Target, a NUDIX domain-containing protein from the Terrabacteria group: MEYFDLYDIDRKKLDRTIERSEQVPKDTYRMVIHVCIFNSKGEMLIQQRQSFKKNNPNKWDVSVAGCSQLGENSRQSAEREVFEEIGYKIDLTNTRPYFTFNFETGYDDVYIIEADLNLNELKLQYEEVQAAKWATKDEILKLMDEDKFINYYKSFIECLFEMKNYRGVLKK

Starting design, a 66-residue minibinder: SEEREEYFAEMKEFIEKFLKELQNASEGDKEKVLEKYEKEYDKIMEKFGKVAPQISFTRFLERLFR

Here is the predicted structure of the unmutated complex.
């Protein structure tokens, strides 16, 4: 069973937890992470969800996504999910997310990293992922038009590709 | 890669056999089925160490059944 810590509106960890299948209580929030991995060619590593997953089977998603588990901060969750899903060890100890979004039941920390990973050396978690590949922005947008990608806003995908080389909202 | 394709093929067969045996087992025999397939899981992870993740059978089960 997976358990999650809950947070309040100020992003402070509460001394409360829920189990994965439970509804998030009113005025409490769970922590979600996304990690977007780009190579030096400017392509994003994308993963295809397994055919037997309950939610969004066979759809492509950003490099790694998951929920913080009991006792983890956002950075630890991102490190664990990347290692578990693709076998790559990253160190985010002194790294802040590039974006933090607030959705109705949680916080979503988005990390961007650059790594020239060899696809043949990835350790893909079969129970979660059936394929991984490098993709351009236009390839991802095409997959979204074909309903073959997780249904993010197109502007979110565009923002990831625009901001991968710079932090903050002001272009230098 | 050819190695990842072999790993995936073996995991597909493993999961199909495991779920079938687990479903058909009596309540008293389910622990024996889990012990059997944990050993088989560990063998697959070792055989395909270059392409398989380093996660425990317990963690694998959590992901499989969610």
């Amino acid at each position: 069973m997976e358990y999650f810590d809950l947070y309040d509106i100020d992003r402070k960890k509460l001394d409360r937890t829920i189990e994965r299948s439970e509804q998030v209580p009113k005025d409490t929030y769970r922590m979600v992470i996304h990690v977007c991995i780009f190579n030096s060619k400017g392509e994003m590593l994308i993963q295809q969800r397994q055919s037997f997953k309950k939610n969004n089977p066979n759809k492509w998603d950003v490099s790694v996504a998951g929920c913080s588990q009991l006792g983890e901060n956002s950075r630890q969750s991102a490190e664990r999910e990347v290692f578990e899903e693709i076998g790559y060890k990253i160190d985010l100890t002194n790294t802040r997310p590039y974006f933090t979004f607030n959705f109705e039941t949680g916080y979503d920390d988005v990390y961007i990293i650059e790594a020239d990973l060899n696809l043949n050396e990835l350790k893909l978690q079969y129970e979660e992922v059936q394929a991984a590949k490098w993709a351009t922005k236009d390839e991802i947008l095409k997959l979204m038009d074909e309903d073959k990608f997780i249904n993010y806003y197109k502007s979110f995908i565009e923002c990831l590709f625009e901001m991968k080389n710079y932090r903050g909202v002001l272009k230098k | 890669s050819e190695e990842r394709e072999e790993y995936f093929a073996e995991m597909k067969e493993f999961i199909e056999k495991f779920l079938k045996e687990l479903q058909n087992a009596s309540e008293g025999d389910k622990e024996k089925v889990l012990e059997k397939y944990e050993k088989e899981y560990d063998k697959i992870m070792e055989k395909f160490g270059k392409v398989a993740p380093q996660i425990s059978f317990t963690r694998f089960l959590e992901r499989l059944f969610r």

The site centers on the target's L119–Q130 stretch, most of it loop. Binder helix 1 lies against target L124 and Y126, and the loop before helix 3 runs along target K123–Q125. Helix 3 and the binder's C-terminus face a charged patch, where target E2, E81, E84 and E128 mix with R20, K53 and R80. All structures and binding effects described here are predictions, and none has been measured.

Round 1 tries L19→K + R66→V, and computed binding goes up. Binder position 19, in helix 1, has no steady target contact either way. The C-terminal arginine forms salt bridges with target E2 and E128 but sits near positive R20 and K53. Valine still rests on R20, and its backbone hydrogen-bonds to K53. Meanwhile, binder R63 leaves target R80, E81 and E84 for E2, and binder E62 settles against target M1 and E2. Less repulsion may explain the gain, though neither substitution is tested alone. Both enter the current lead.

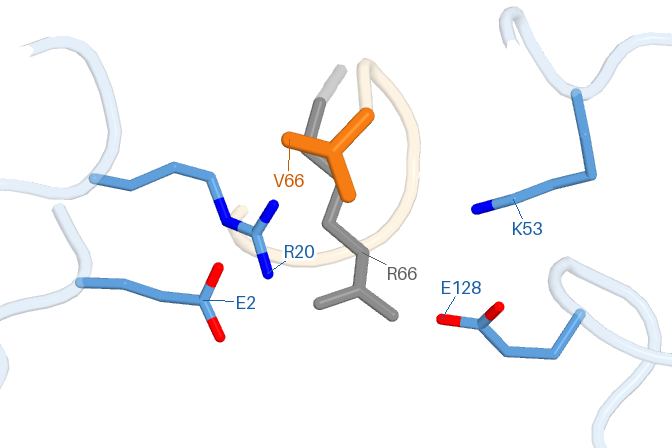
R66→V beside target E2, R20, K53 and E128, with the old side chain gray, the new one orange and target residues blue. These views use one predicted model apiece and draw its polar contacts as dashes; the description keeps to bonds found in a majority of the models.

Round 2 tests R4→Y, and computed binding drops sharply. From helix 1, the arginine hydrogen-bonds to the backbone of target L119 and L122 and leans on L124. With tyrosine, the binder cannot be placed reliably. A single hydroxyl probably cannot replace arginine's several hydrogen-bond donors. R4 stays.

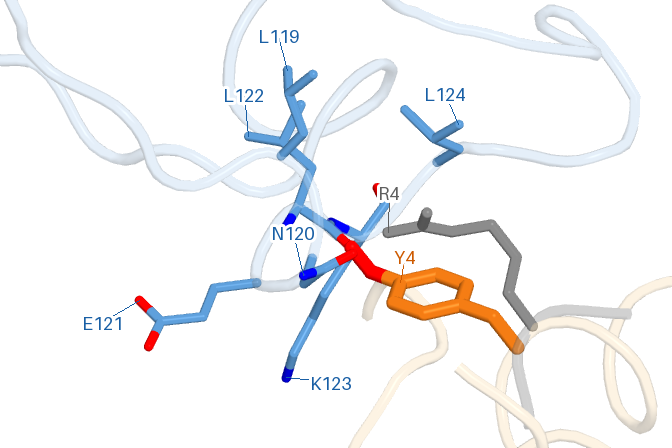
R4→Y with target residues L119 through L124.

In round 3, S1→N raises computed binding. Serine at the binder's N-terminus has no lasting partner, whereas asparagine hydrogen-bonds to the backbone of target N120. The longer amide side chain plausibly supplies the reach. This becomes the current lead.

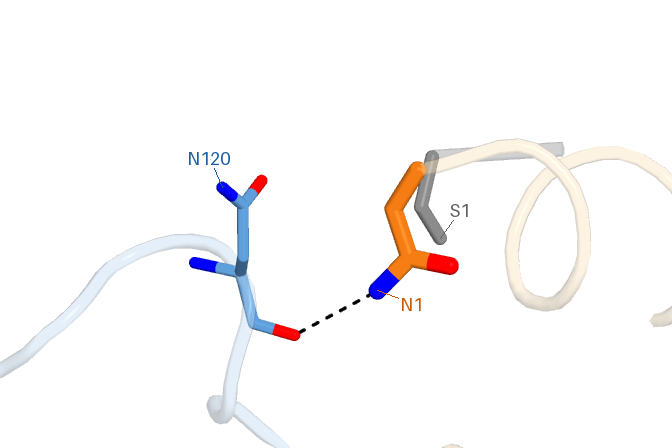
S1→N beside target N120.

With A52→Q + P53→T in round 4, computed binding goes down. Both sit in the loop before helix 3, where position 52 only grazes the target. Binder P53 lies against target K123, L124 and Q125; threonine instead meets F83 and E84, with hydrogen bonds to F83 and Q125. These may not repay the loss of proline's fit and rigidity. Neither substitution is kept.

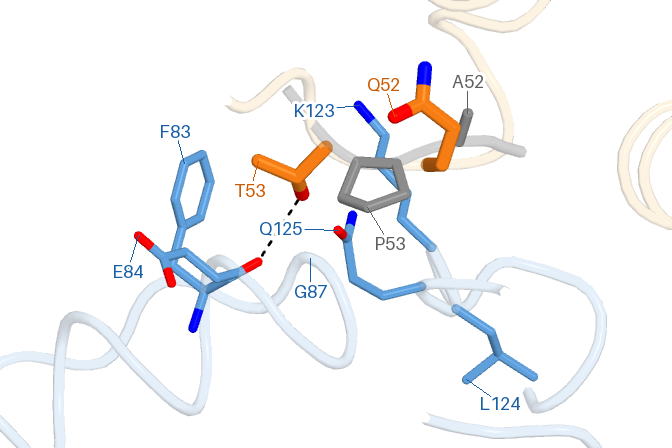
A52→Q + P53→T among target F83, E84 and K123–Q125.

Round 5 brings F8→K + L64→I, and computed binding falls steeply. Binder F8, in helix 1, nestles among target L124, Y126 and Q130, while L64, in helix 3, only brushes target F52 and E127. The variant yields no dependable complex. Putting a charge in place of the packed ring is the likelier cause, and the pair is dropped.

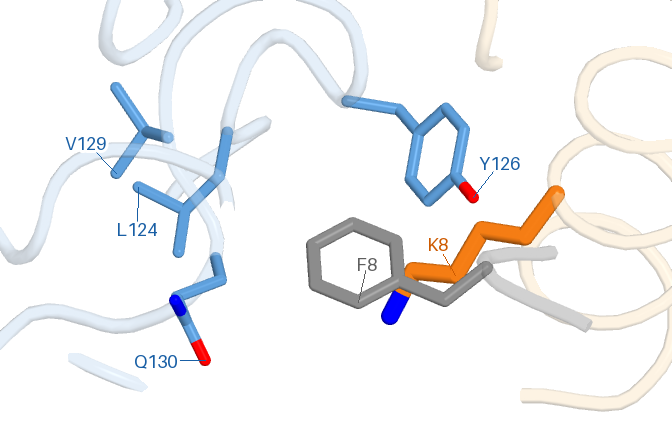
F8→K with target L124, Y126, V129 and Q130.

In round 6, M11→Y + K19→S sends computed binding far down. In helix 1, tyrosine keeps methionine's contact with target Y126 and adds a hydrogen bond to E127, while serine loses lysine's faint touch on target F52. Binder Y7, F8 and F60 lose their packing against target Y126, L124 and E127, respectively. The larger ring may crowd its neighbors out. The current lead stands.

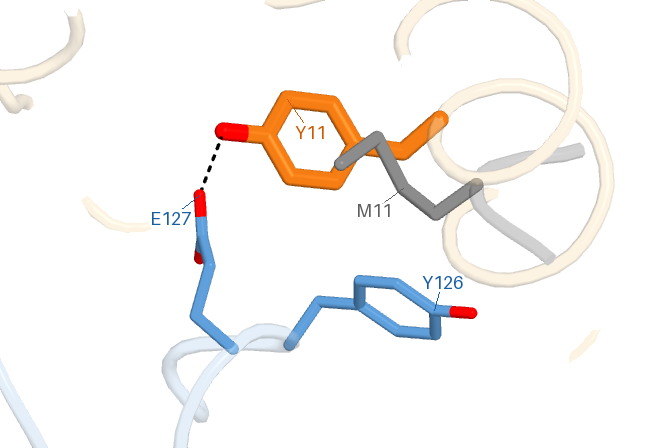
M11→Y beside target Y126 and E127.

Round 7 pairs F8→H + E62→W, and computed binding goes down sharply. No trustworthy arrangement emerges. In the current lead, F8 fits against target L124, Y126 and Q130, and E62, in helix 3, hydrogen-bonds to the backbone of target M1. Either a more polar ring at 8 or a bulky one at 62 could be responsible. Both are discarded.

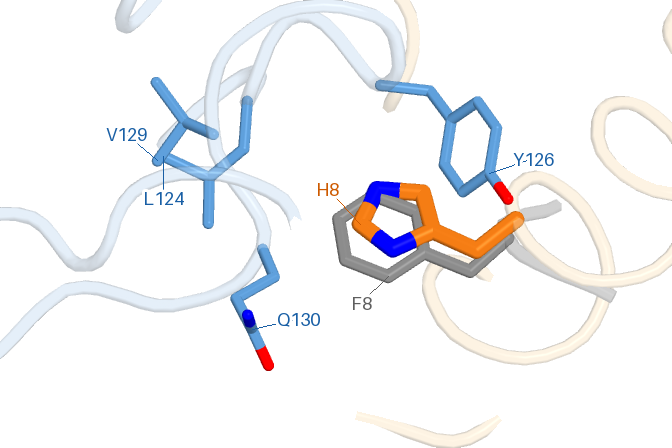
F8→H with target L124, Y126, V129 and Q130.

R4→Y + G49→A, in round 8, lowers computed binding greatly. The binder's placement is again uncertain, so the fate of the backbone hydrogen bond from its loop residue 49 to target K123 is unknown. Round 2 suggests that losing R4 is enough to explain the result. Neither substitution is adopted here.

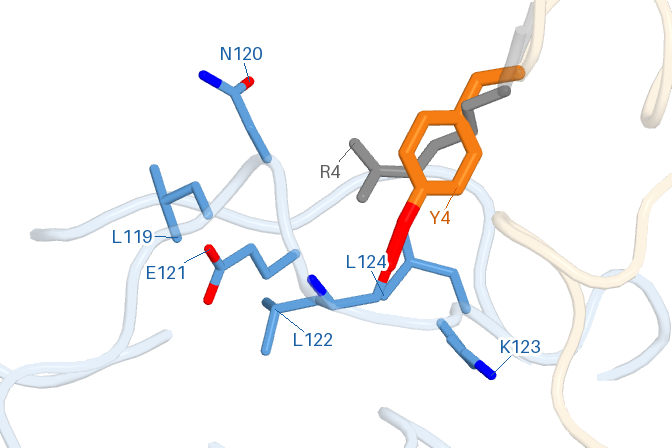
R4→Y alongside the target's L119–L124 stretch.

Round 9 tries E62→I alone, and computed binding falls a long way. Isoleucine still touches target E2 but loses the hydrogen bond and packing with M1. Binder R63 shifts toward target R80, E81 and E84, and binder V66 loses its bond to target K53. Glutamate's hold on M1 seems to outweigh its repulsion from E2, and E62 remains.

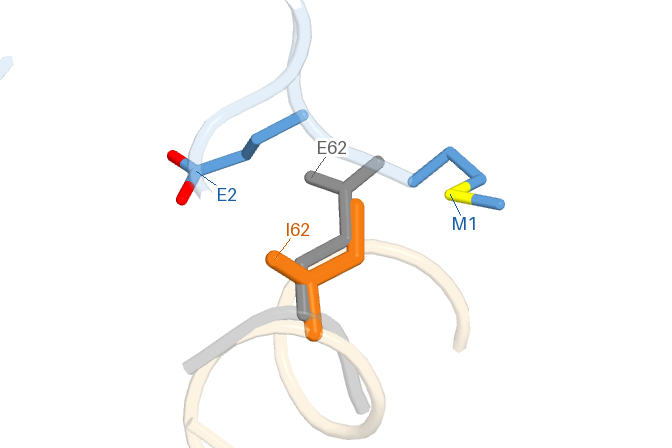
E62→I next to target M1 and E2.

For R63→F in round 10, computed binding drops steeply. This helix 3 arginine forms salt bridges with target E2 and E128. Phenylalanine lies against Q125, E127 and E128 but cannot pair with the acids, a likely reason for the loss. The backbone bonds from binder positions 63 and 66 to target K53 also disappear. R63 is retained.

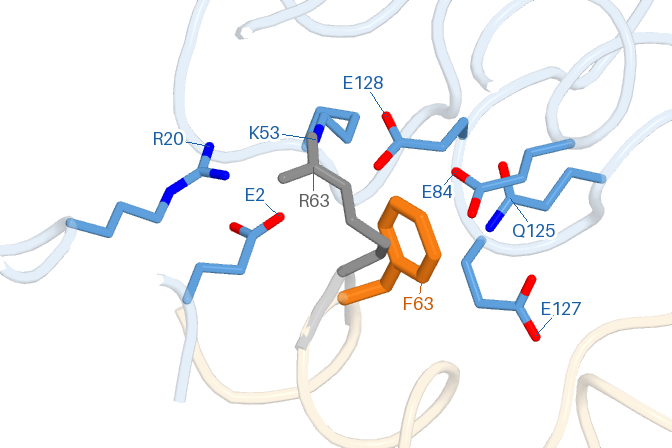
R63→F amid target E2, R20, K53, E84, Q125, E127 and E128.

Round 11 tests P53→Q, and computed binding goes down. Glutamine hydrogen-bonds to the backbone of target F83 and touches E84 and K123, but gives up L124 and Q125. Binder R4 also slips off target L124. As with threonine, a bond to F83 appears a poor trade for proline's packing, and the proline stays.

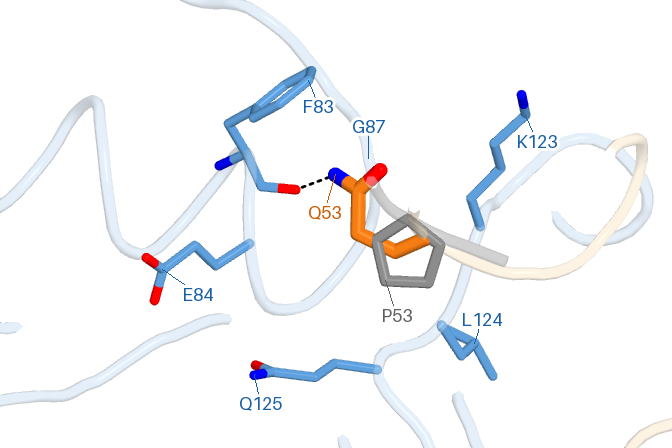
P53→Q among target F83, E84 and K123–Q125.

In round 12, D42→E + V66→R lowers computed binding. Binder position 42, in helix 2, makes no steady contact in either form. Arginine at 66 recovers its salt bridges to target E2 and E128, along with its closeness to R20 and K53, and binder R63 moves from target E2 toward R80, E81 and E84. The two binder arginines may compete for E2. The current lead is unchanged.

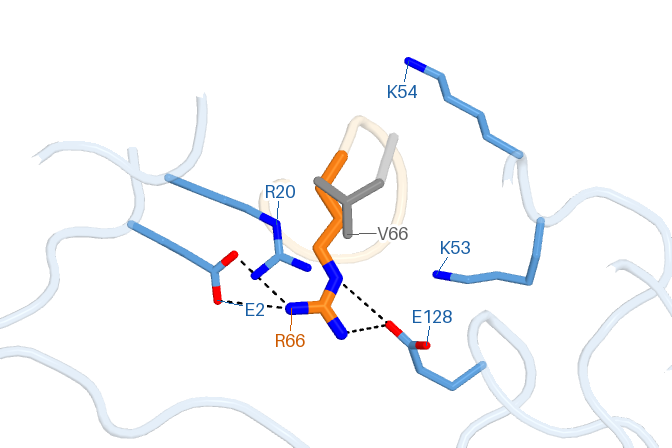
V66→R with target E2, R20, K53, K54 and E128.

Round 13 introduces N1→H + K12→Q, and computed binding declines. Histidine only skims target N120, without asparagine's hydrogen bond, while binder position 12 in helix 1 remains at the edge of target Y126. The lost bond is the more apparent explanation, in line with round 3. Neither substitution is kept.

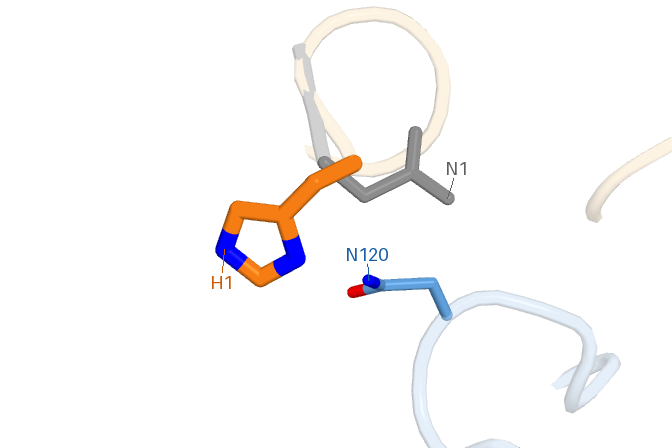
N1→H beside target N120.

With G49→E + V66→R in round 14, computed binding goes down. Binder position 49 keeps its backbone bond to target K123. Arginine at 66 again sits near target R20 and K53, and binder R63 again loses target E2. The repeated pattern points to the arginine without clearing the glutamate. The pair is set aside.

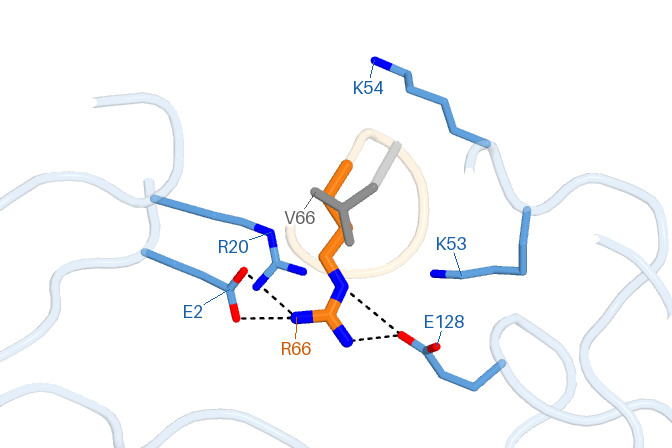
V66→R near target E2, R20, K53, K54 and E128.

Round 15 makes the substitution Y7→L, and computed binding falls. The helix 1 tyrosine rests against target Y126, whereas leucine finds no stable contact, probably because it lacks the ring's reach and flat face. New packing by binder Q54 on target F83 and binder I55 on target Q125 does not compensate. Y7 stays.

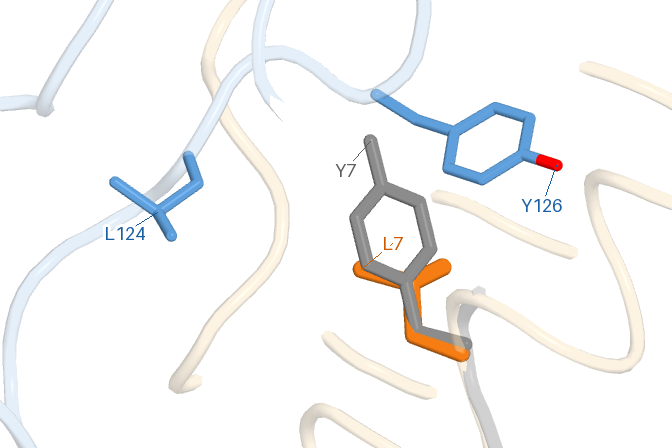
Y7→L with target L124 and Y126.

In round 16, K50→E + V66→R takes computed binding sharply down. The arginine repeats its earlier contacts, and binder R63 once more loses target E2. Binder loop position 50 hardly meets target K123 with either charge, so the contacts do not explain why this drop exceeds those in rounds 12 and 14. Both substitutions are dropped.

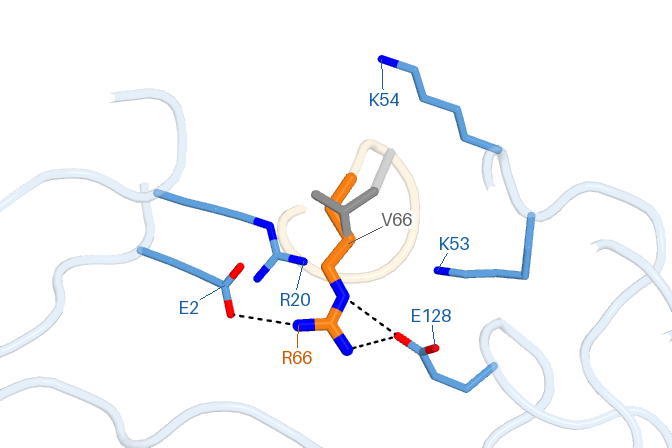
V66→R among target E2, R20, K53, K54 and E128.

Round 17 combines I55→V + F65→T, and computed binding decreases. In the binder's loop, valine touches target E84 as isoleucine does, and position 65, near the C-terminus, has no regular partner before or after. Binder R63 loses target E2 and K53 and approaches R80 and E81, suggesting an indirect effect of either substitution. The current lead holds.

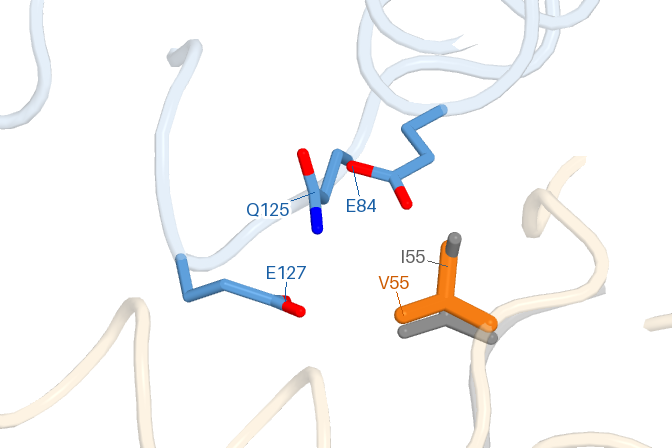
I55→V with target E84, Q125 and E127.

Round 18 tries L34→K, and computed binding goes up. This helix 2 position makes no steady target contact with either side chain, and the only addition is binder I55 resting on target Q125. The contacts offer no direct explanation. K34 joins the current lead.

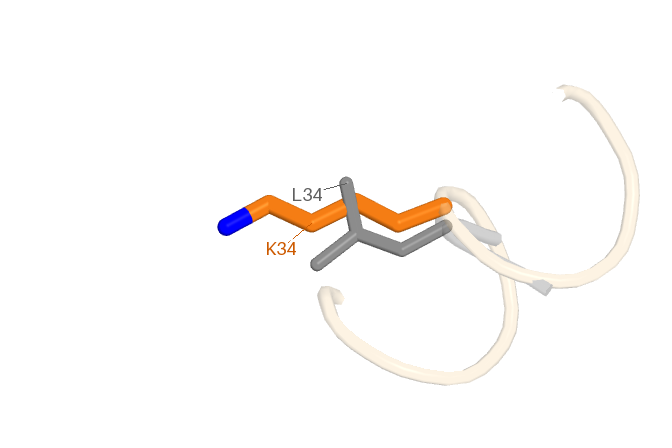
L34→K, with no target residue near enough to draw.

In round 19, K39→P + G49→A raises computed binding. Binder position 39, in helix 2, stays out of steady contact, and alanine preserves the backbone bond to target K123. Binder Y7 gains a hydrogen bond to the backbone of target L124. Alanine may stiffen the loop, or proline may bend the helix, but their effects are not separated. Both are carried forward.

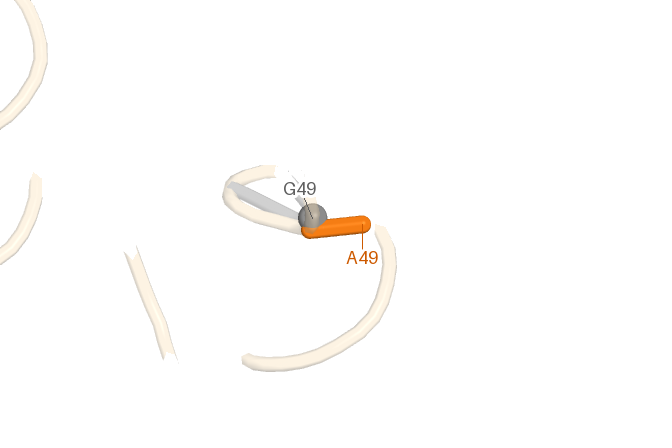
G49→A, with no target residue near enough to draw.

The round 19 design is the best overall, with computed binding far above the start and a confidently predicted interface. It carries S1→N + L19→K + L34→K + K39→P + G49→A + R66→V.

Final sequence: NEEREEYFAEMKEFIEKFKKELQNASEGDKEKVKEKYEPEYDKIMEKFAKVAPQISFTRFLERLFV

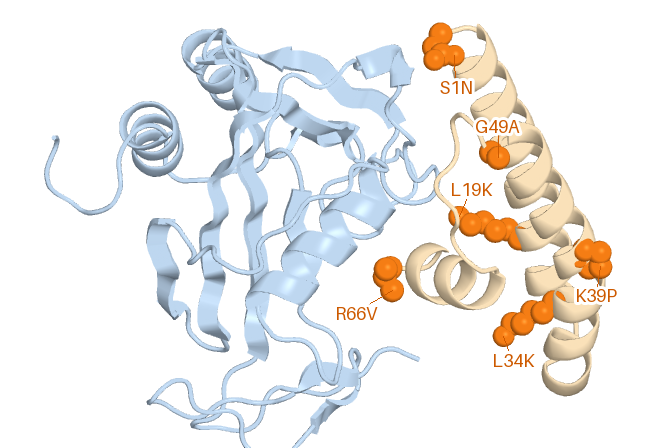
The whole final complex, with the target pale blue, the binder pale orange and side chains that differ from the start as orange spheres.

The predictions favor a binder that covers target L124 and Y126 with a close-fitting, largely nonpolar helix face: aromatic rings at binder 7 and 8, supported by M11 and I15. Beside that face, they favor side chains that hydrogen-bond to the target's backbone, with asparagine at 1 for target N120 and arginine at 4 for target L119 and L122. In the binder's loop, proline at 53 suits target K123–Q125, while the backbones of binder A49 and V51 bond to target K123 and L124.

At the charged patch, the preferred set is glutamate at binder 62 for target M1, arginine at 63 for target E2 and E128, and neutral valine at 66 beside target R20 and K53. Binder K19, K34 and P39 accompany predicted gains but have no clear interface role. The predictions argue against tyrosine at binder 4 or 11, leucine at 7, polar replacements at 8 or 53, hydrophobic side chains at 62 or 63, and arginine at 66, though several of these are seen only in pairs. On this target, a new hydrogen bond or salt bridge tends not to help computed binding when it displaces contacts already in place.